# Fitting a nanobody to the face of an archaeal OB fold

The target was a nucleic acid binding OB-fold protein of the tRNA/helicase type from Desulfurococcales, or possibly one domain of it. The site lay mainly on its β-strands and the adjoining loops, where nonpolar side chains sat among polar ones.

Target sequence: MSSKKVLFEGVIVGFESPPGYSDPALFIQGSINNETASFYLLIPREKHNEYMRLGVGQMISGRGVIVSTEPLIIKLIGDEE

The binder was a nanobody of 122 residues, starting from this sequence: QVQLQESGGGLVQAGDSLRLSCTTSGSTSSIKYMGWFRQAPGEEREFGASISSGGSTFYADSVKGRFTISRDNAKNTVYLQMNSLKAEDTAVYYCAAYVLRSRTTRGYQAYWGQGTQVTVSS

Co-folded model of the target and the binder:
């Protein structure tokens, strides 16, 4: 029930699935709540078309929930705002 | 407003080493990340390595152990030391800097260099 909602931002440095996940994800280097971090960003299925057309080197930001800390995995819940 | 200039590219043989440099000018104290990306003809851009303003480094699996990113703040320069080069490393290498935008905008502003060619022959 508890969730660790966070603001994230950073640069797409890859597209890969984290261990134990079958869906593709973005791999981001940037920050979570202003703290430098590298993390996987899980994209909900309904947003795949929007996010999977992005490329390495593009910037991204939004809101997410921490779903794992090792590896660090954030699930996208919305755009920043 | 950050300007970046890559240098150090060239033609080398497989197994050689090469050191790329990226000199920055302008508002360099605002840079939070710098990175090296590469792109071969007809292929998508690939991440190589990055360094944060705090010194944390990250590498793509394809270059881990062979490439080292480092920074000399006195010279406003980021380096990519490339060892054990392979033909597959042939690409244009781009330096990028990411600056936090103002509080009224999202994310980072990206600034890119013009690229430097690295060609690794047989």
């Amino acid at each position: 029930m508890s969730s660790k909602k966070v603001l994230f931002e950073g640069v797409i440095v890859g597209f890969e699935s984290p261990p134990g996940y079958s869906d593709p994800a973005l791999f981001i280097q940037g920050s979570i709540n202003n703290e430098t971090a590298s993390f996987y960003l899980l994209i909900p299925r309904e947003k795949h078309n929007e996010y999977m057309r992005l490329g390495v080197g593009q910037m991204i930001s939004g809101r997410g929930v921490i779903v794992s800390t090792e590896p660090l995995i954030i699930k996208l819940i919305g755009d920043e705002e | 407003q950050v300007q970046l200039q890559e240098s150090g590219g060239g033609l080398v043989q497989a197994g050689d080493s090469l050191r790329l440099s990226c000199t920055t000018s302008g508002s360099t104290s605002s840079i939070k990340y710098m990175g090296w990306f590469r792109q071969a003809p007809g292929e998508e851009r690939e991440f190589g390595a990055s360094i944060s303003s705090g010194g944390s480094t990250f590498y793509a699996d394809s270059v881990k152990g062979r490439f080292t990113i480092s920074r000399d703040n006195a010279k406003n320069t980021v380096y990519l030391q490339m060892n054990s080069l392979k033909a597959e490393d042939t690409a244009v290498y781009y330096c990028a800097a990411y600056v936090l935008r103002s509080r009224t905008t999202r994310g980072y502003q990206a600034y890119w260099g013009q690229g430097t060619q690295v060609t690794v022959s047989s």

All structures and outcomes here were computed, and none was confirmed by experiment. Residues are numbered sequentially along each chain, without an antibody numbering scheme.

At the start, all three of the binder's variable loops reached the target. Y33 in CDR1 met target G30, while S50 and F58 in CDR2 met target Q29. In CDR3, Y98 lay against target V11 and M59, Y108 also touched that methionine, and R106 formed a salt bridge with target E81. Framework residues F37, F47 and W112 together covered target V13, V56 and G57.

A script chose the replacements. Each mutant was built from the working design, meaning the best one so far, and compared with it.

## CDR1 and CDR3 across the strands

Y33R/G107L/Q109P was predicted to destabilize the complex and was dropped. Binder Y33 had hydrogen-bonded to the backbone of target G30, while G107 and Q109 in CDR3 only grazed target S61 and M59. The mutant could not be placed reliably, and no single replacement could be blamed.

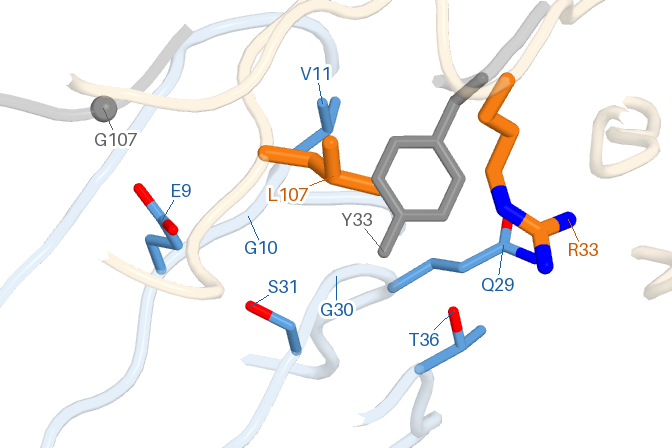
Y33R and G107L are overlaid on the earlier pose near target V11, Q29 and G30, with old side chains gray, new ones orange and target residues blue. Each close-up shows one of several predicted models, with close polar atoms joined by dashes; some don't hold up in repeat predictions, and the text doesn't count them.

For Y33L/Y108H, the predicted effect on binding was favorable, and it became the working design. The binder shifted, with L33 giving up the bond to target G30 and resting against target V11 and Q29. H108 lost the tyrosine's contact with target M59. Leucine plausibly suited the nonpolar valine, although the two replacements were not separated.

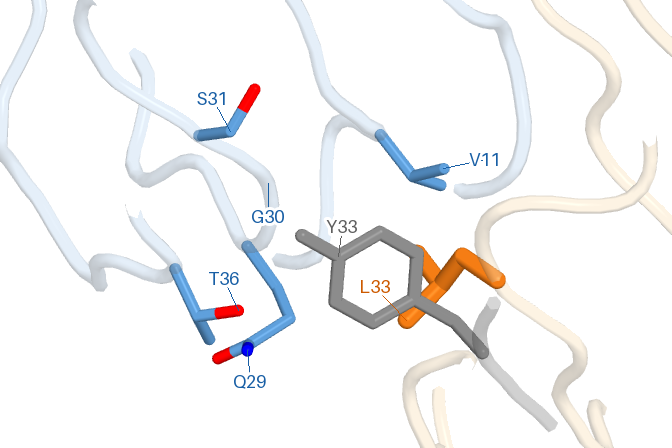
Y33L is shown with target V11, Q29 and G30.

With Y98V, predicted binding fell sharply. Binder Y98 had lain across target V11, G57 and M59 and hydrogen-bonded to the G57 backbone. Valine is much shorter and has no hydroxyl, which may explain why the mutant found no dependable placement.

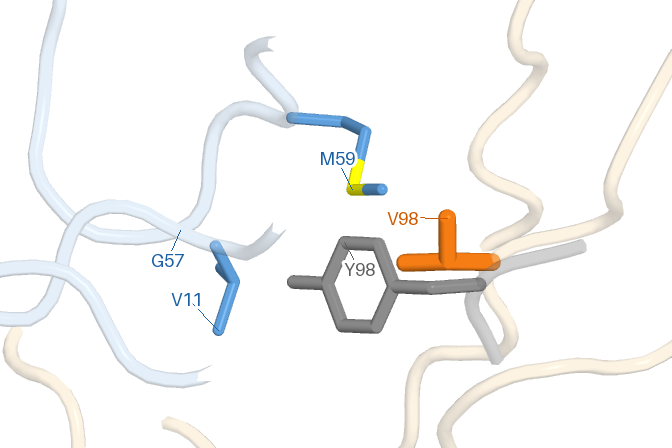
Y98V is shown with target V11, G57 and M59.

Y98G greatly destabilized the modelled complex, again leaving the binder's position uncertain. Glycine offers no side chain to cover target V11 and M59, and may also have loosened CDR3. The working design kept Y98.

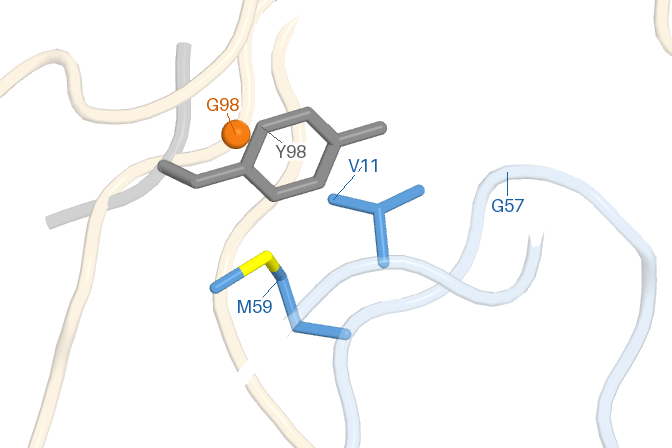
Y98G appears beside target V11, G57 and M59.

The prediction for L33A/R106L/Q109T was strongly unfavorable, and it was discarded without a trustworthy pose. Of the three binder residues, only L33 had made firm contacts in the working design, with target V11 and Q29. Trimming it to alanine could have removed that packing, but the CDR3 replacements may also have mattered.

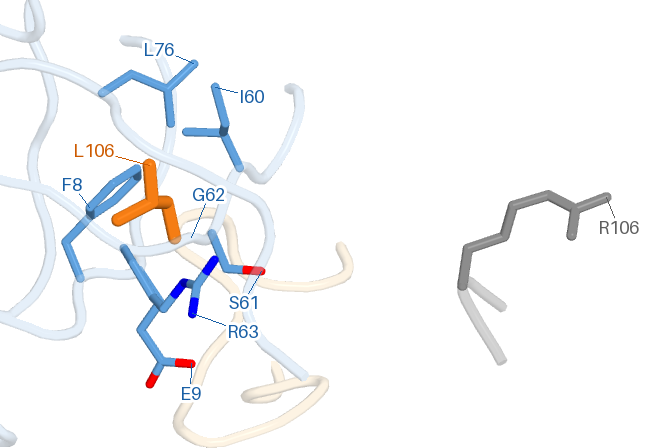
R106L is overlaid on the earlier pose near target I60, S61, G62 and L76.

## CDR2 and the surface around target Q29

With M34V/F58W/G107Q, predicted binding rose, and all three replacements were carried forward. Binder F58 had touched target F27 and Q29. W58 lay against target Q29, T36 and S38 and hydrogen-bonded to the serine, which a phenyl ring cannot do. Binder S50 also regained its bond to target Q29. Neither V34 nor Q107 made lasting contact, so the tryptophan was the likeliest contributor, though unproven.

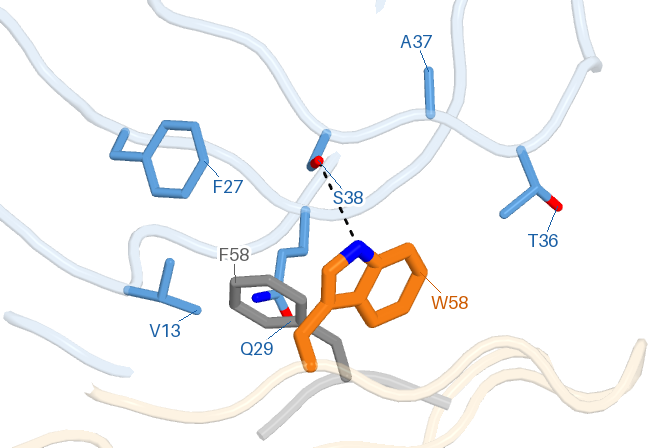
F58W is shown with target F27, Q29, T36 and S38.

S50L stabilized the predicted complex and joined the working design. This CDR2 position exchanged a hydrogen bond to target Q29 for packing against the same residue, while binder L33 lost touch with target V11. Burying a larger nonpolar side chain may have been worth more than the serine's bond.

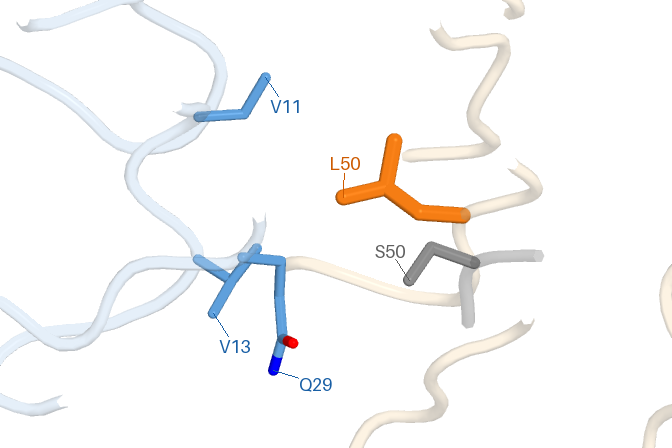
S50L appears with target V11, V13 and Q29.

W58N/Q107L had a favorable computed effect and became the working design. The binder moved, and N58 hydrogen-bonded to target Q29 and to the backbones of target G30 and A37. A small amide that both donates and accepts hydrogen bonds suits such exposed backbone. In CDR3, L107 settled against target L54, Q58 and I60, where glutamine had found no hold.

Elsewhere, binder K32 gained a salt bridge with target E9, binder L33 reached target M59, and binder F37 reached target V11. Binder L50 and L100 left target Q29 and E9, respectively. With so much rearranged, neither replacement could take sole credit.

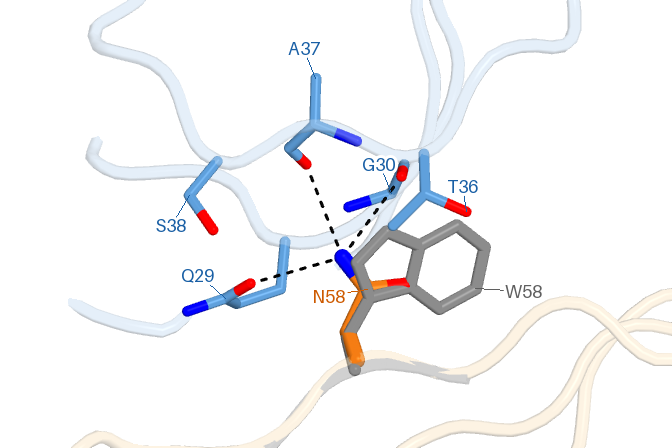
W58N is shown near target Q29, G30 and A37, with the old binder overlaid on the new pose.

## The patch around target V11 and M59

With S56A/Y98H/L100Y, predicted binding dropped steeply, and the mutant was set aside. Binder position 56 brushed target T36 either way. H98 kept the backbone bond to target G57 but no longer packed against it, and Y100 lost the leucine's contact with target M59. The salt bridge from binder K32 also went. Poorer coverage of this patch was a plausible cause.

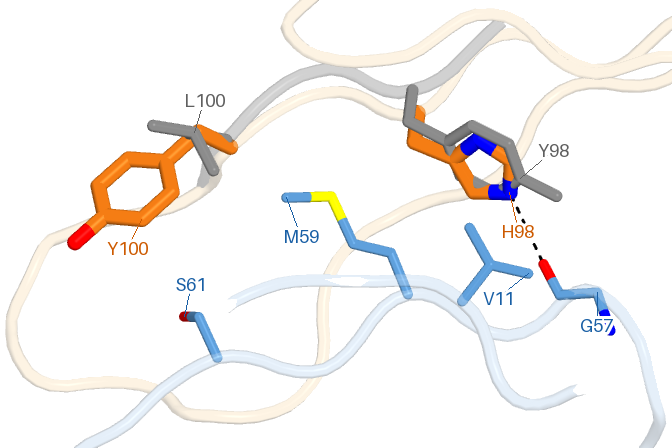
Y98H and L100Y are shown with target V11, G57, M59 and S61.

L50S/N58F severely destabilized the modelled complex and was not kept. Serine lost the contact that binder L50 now made with target V11. F58 lay against target Q29, G30 and T36 but made none of the asparagine's hydrogen bonds. Both replacements restored starting residues, which together apparently fitted the new pose poorly.

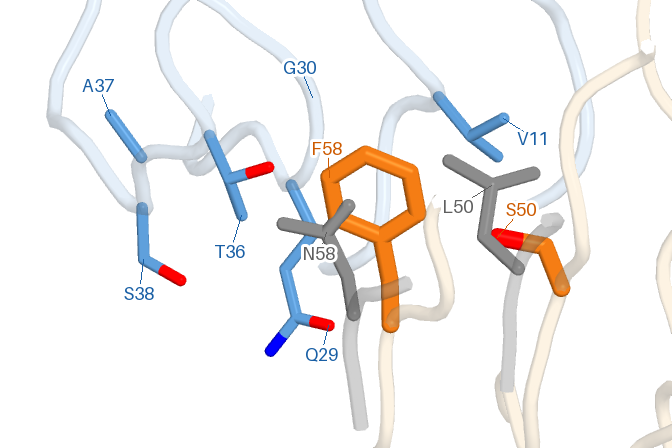
N58F and L50S appear with target V11, Q29, G30 and A37.

## CDR3 along target S61, and CDR1 beside target E9

The prediction for H108Y was unfavorable, so histidine stayed. In the current pose, binder H108 hydrogen-bonded to target S61 and paired backbone to backbone with target M59. Tyrosine still rested on target M59 and I60 but lost both bonds, perhaps because its larger ring disturbed the alignment of loop and strand.

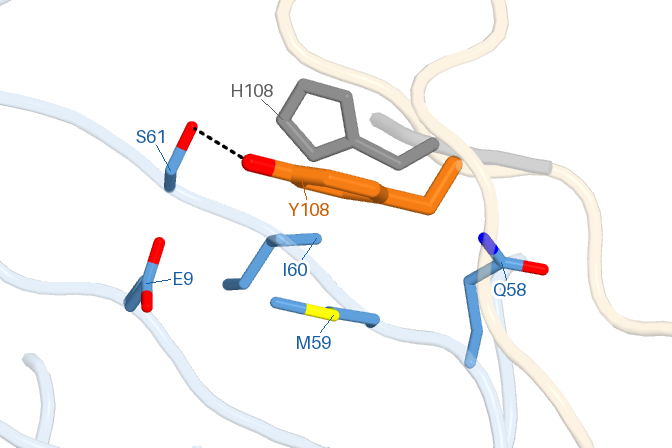
H108Y is shown with target Q58, M59, I60 and S61.

With R106Y, expected binding went down. Binder R106 had formed a salt bridge with target D79, hydrogen-bonded to target Y51 and leaned on target Y51, I60 and L76. Tyrosine preserved the backbone pairing with target S61 and bonded to target E50, but probably could not compensate for the missing positive charge. Arginine was retained.

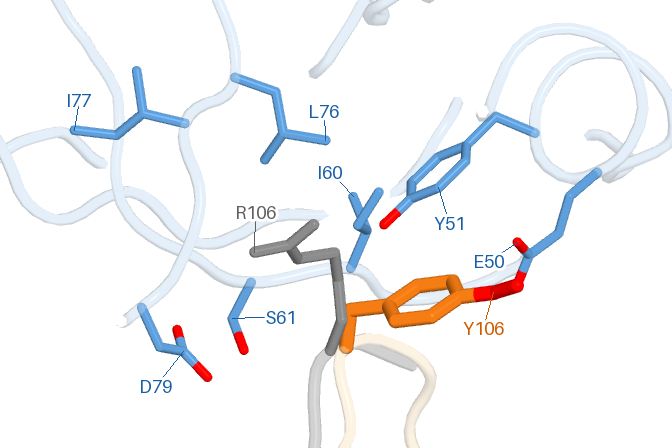
R106Y appears with target E50, Y51, S61 and D79.

S56K/T105L destabilized the predicted complex and was dropped. Both binder positions had only skimmed the target, whereas K56 bonded to the backbone of target N34 and L105 touched target E80. However, binder R45, L100 and R106 lost packing against target V56, M59 and I60, respectively. Gains at the rim may have come at the expense of the existing fit.

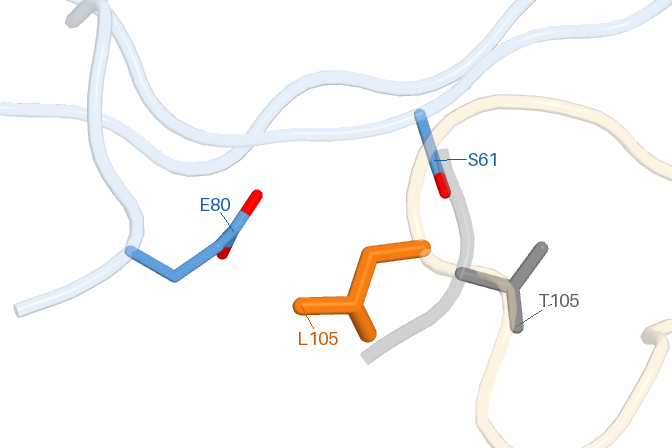
T105L is shown with target S61 and E80.

The computed effect of L33F was unfavorable, and leucine stayed. The ring kept the contact with target M59 and added target E9 and G30, but binder N58 lost its bond to the G30 backbone. Framework F37 and R45 also lost packing. A bulky ring with no polar group may have been an awkward neighbor for this polar edge.

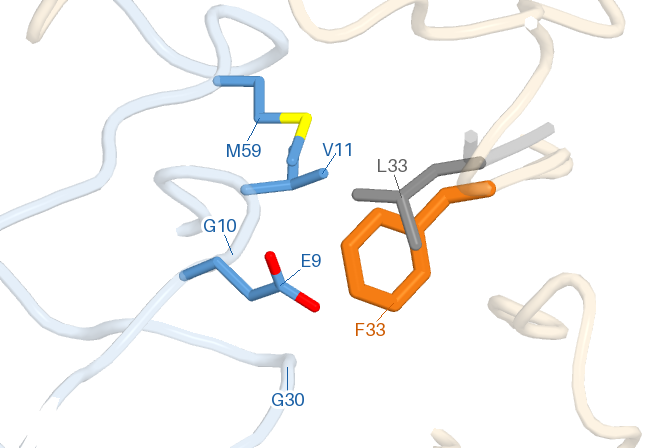
L33F appears with target E9, G30 and M59.

With R106K, predicted binding declined, so the working design was unchanged. Lysine kept the backbone pairing with target S61, but touched target D79 without forming the salt bridge and sat near the like-charged target K47. Positive charge alone seemed insufficient, suggesting that arginine's reach and broad guanidinium group mattered.

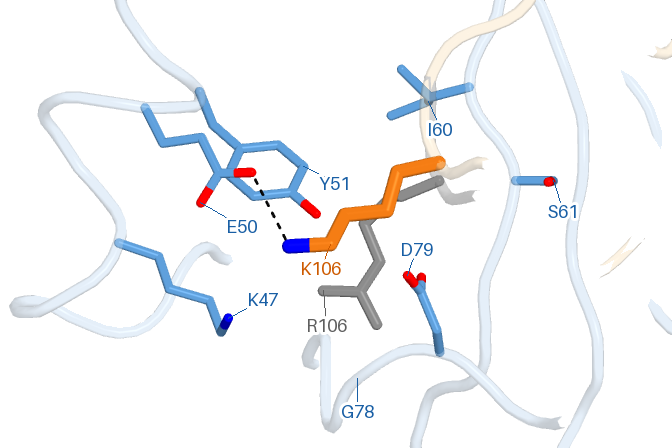
R106K is shown with target K47, Y51, S61 and D79.

L33Y stabilized the modelled complex and entered the working design. Tyrosine kept the contact with target M59, lay against target E9 and hydrogen-bonded to target E9 and S31. Binder F47 and L100 gained packing on target V11 and E9, respectively, although binder R106 lost some of its own. The comparison with phenylalanine pointed to the hydroxyl as the useful feature. The starting residue had returned, with different partners in a different pose.

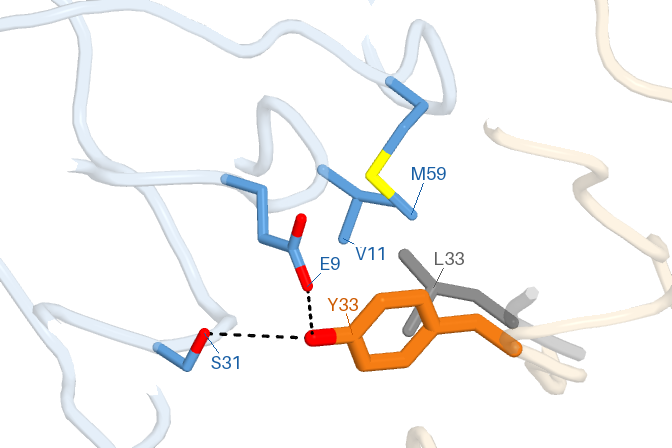
L33Y appears with target E9, V11, S31 and M59.

## Where the loops meet on the sheet

For Y33G/L50F/T105R, the prediction was unfavorable, and it was not carried forward. Glycine lost all the contacts of binder Y33, and binder K32 and L100 also let go of target E9. F50 touched target M59 as well as V11, while R105 kept the threonine's backbone bond to target S61. The losses around the glutamate probably outweighed the added packing, though no replacement was isolated.

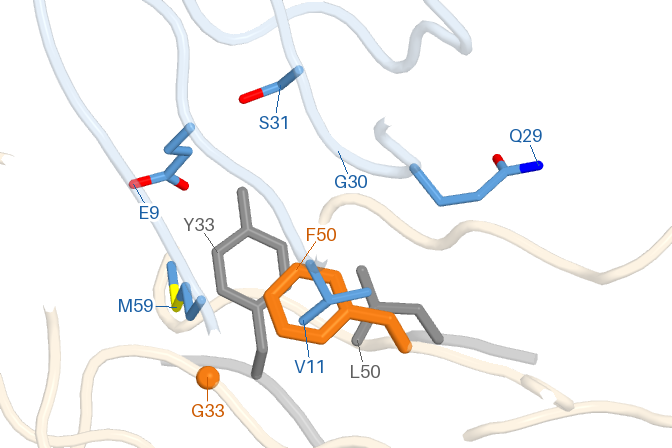
L50F and Y33G are shown with target E9, V11, S31 and M59.

With T57S/Y98L/R106H, expected binding fell a long way, and the mutant was discarded. Binder S57 lost only a glancing contact with target T36. L98 still covered target V11 and M59 but lost both packing and bonding to target G57. H106 engaged target S61 without bridging to target D79. These losses echoed earlier mutants at 98 and 106, although their shares could not be separated.

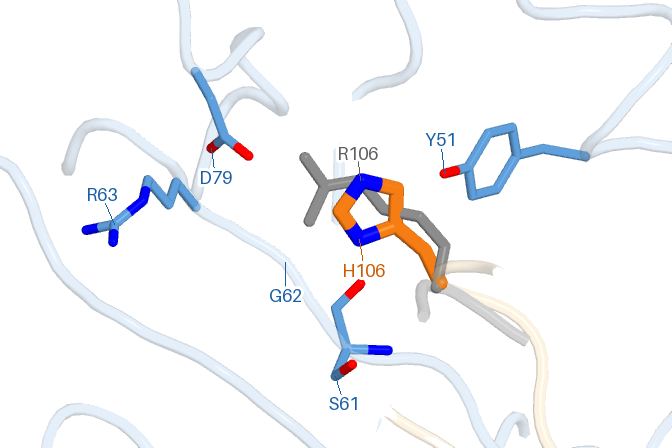
R106H appears with target Y51, S61, G62 and D79.

L100Y was predicted to destabilize the complex, so leucine remained. Binder L100 had nestled against target E9 and M59, which tyrosine only grazed. Binder Y33 lost its bond to target S31, and binder R106 its salt bridge with target D79. The larger ring seemed to fit poorly and to unsettle other contacts.

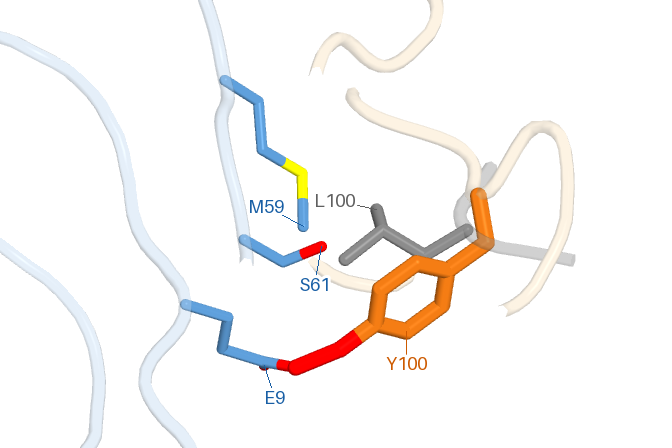
L100Y is shown with target E9, M59 and S61.

## What this target wants from a binder

The best design was the one reached with L33Y, and it was predicted to bind far better than the start, with a confidently modelled interface. Its net changes were M34V/S50L/F58N/G107L/Y108H.

Final sequence: QVQLQESGGGLVQAGDSLRLSCTTSGSTSSIKYVGWFRQAPGEEREFGALISSGGSTNYADSVKGRFTISRDNAKNTVYLQMNSLKAEDTAVYYCAAYVLRSRTTRLHQAYWGQGTQVTVSS

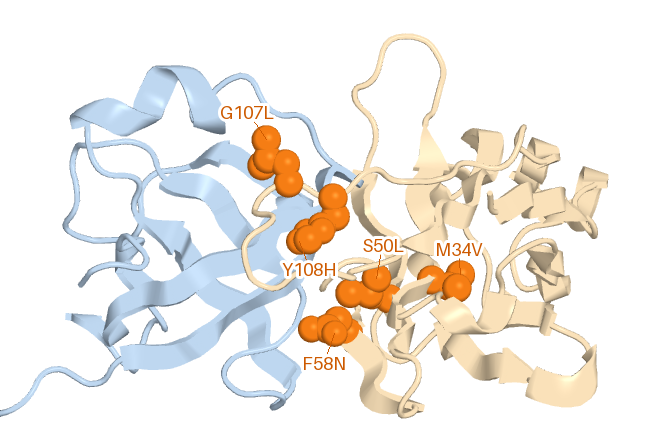
The whole final complex is shown with the target pale blue, the binder pale orange and side chains that differ from the start as orange spheres.

The predictions favored a well-covered nonpolar center. Binder Y98 spanned target V11 and M59 while bonding to the backbone of target G57, and every mutant that replaced it fared much worse. Leucines suited binder positions 50 and 100. Framework F37, R45, F47 and W112 completed the cover over target V11, V13, V56 and G57, although they were never varied.

Around that center, the predictions favored closely matched polar groups. These were a tyrosine at binder position 33 for target E9 and S31, with binder K32 alongside, and an asparagine at 58 for target Q29 and the nearby backbone. CDR3 paired with the target strand from M59 to S61, with arginine at 106 for target D79, leucine at 107 for target L54 and I60, and histidine at 108 for target S61. The evidence for binder N58 and L107 came only from combined replacements, and V34 had no evident interface role.

In this pose, the predictions argued against shortening binder Y98, placing phenylalanine at 33, placing tyrosine at 100, 106 or 108, and treating lysine as equivalent to arginine at 106. They tended to favor added bulk only where the surrounding hydrogen bonds and salt bridges survived.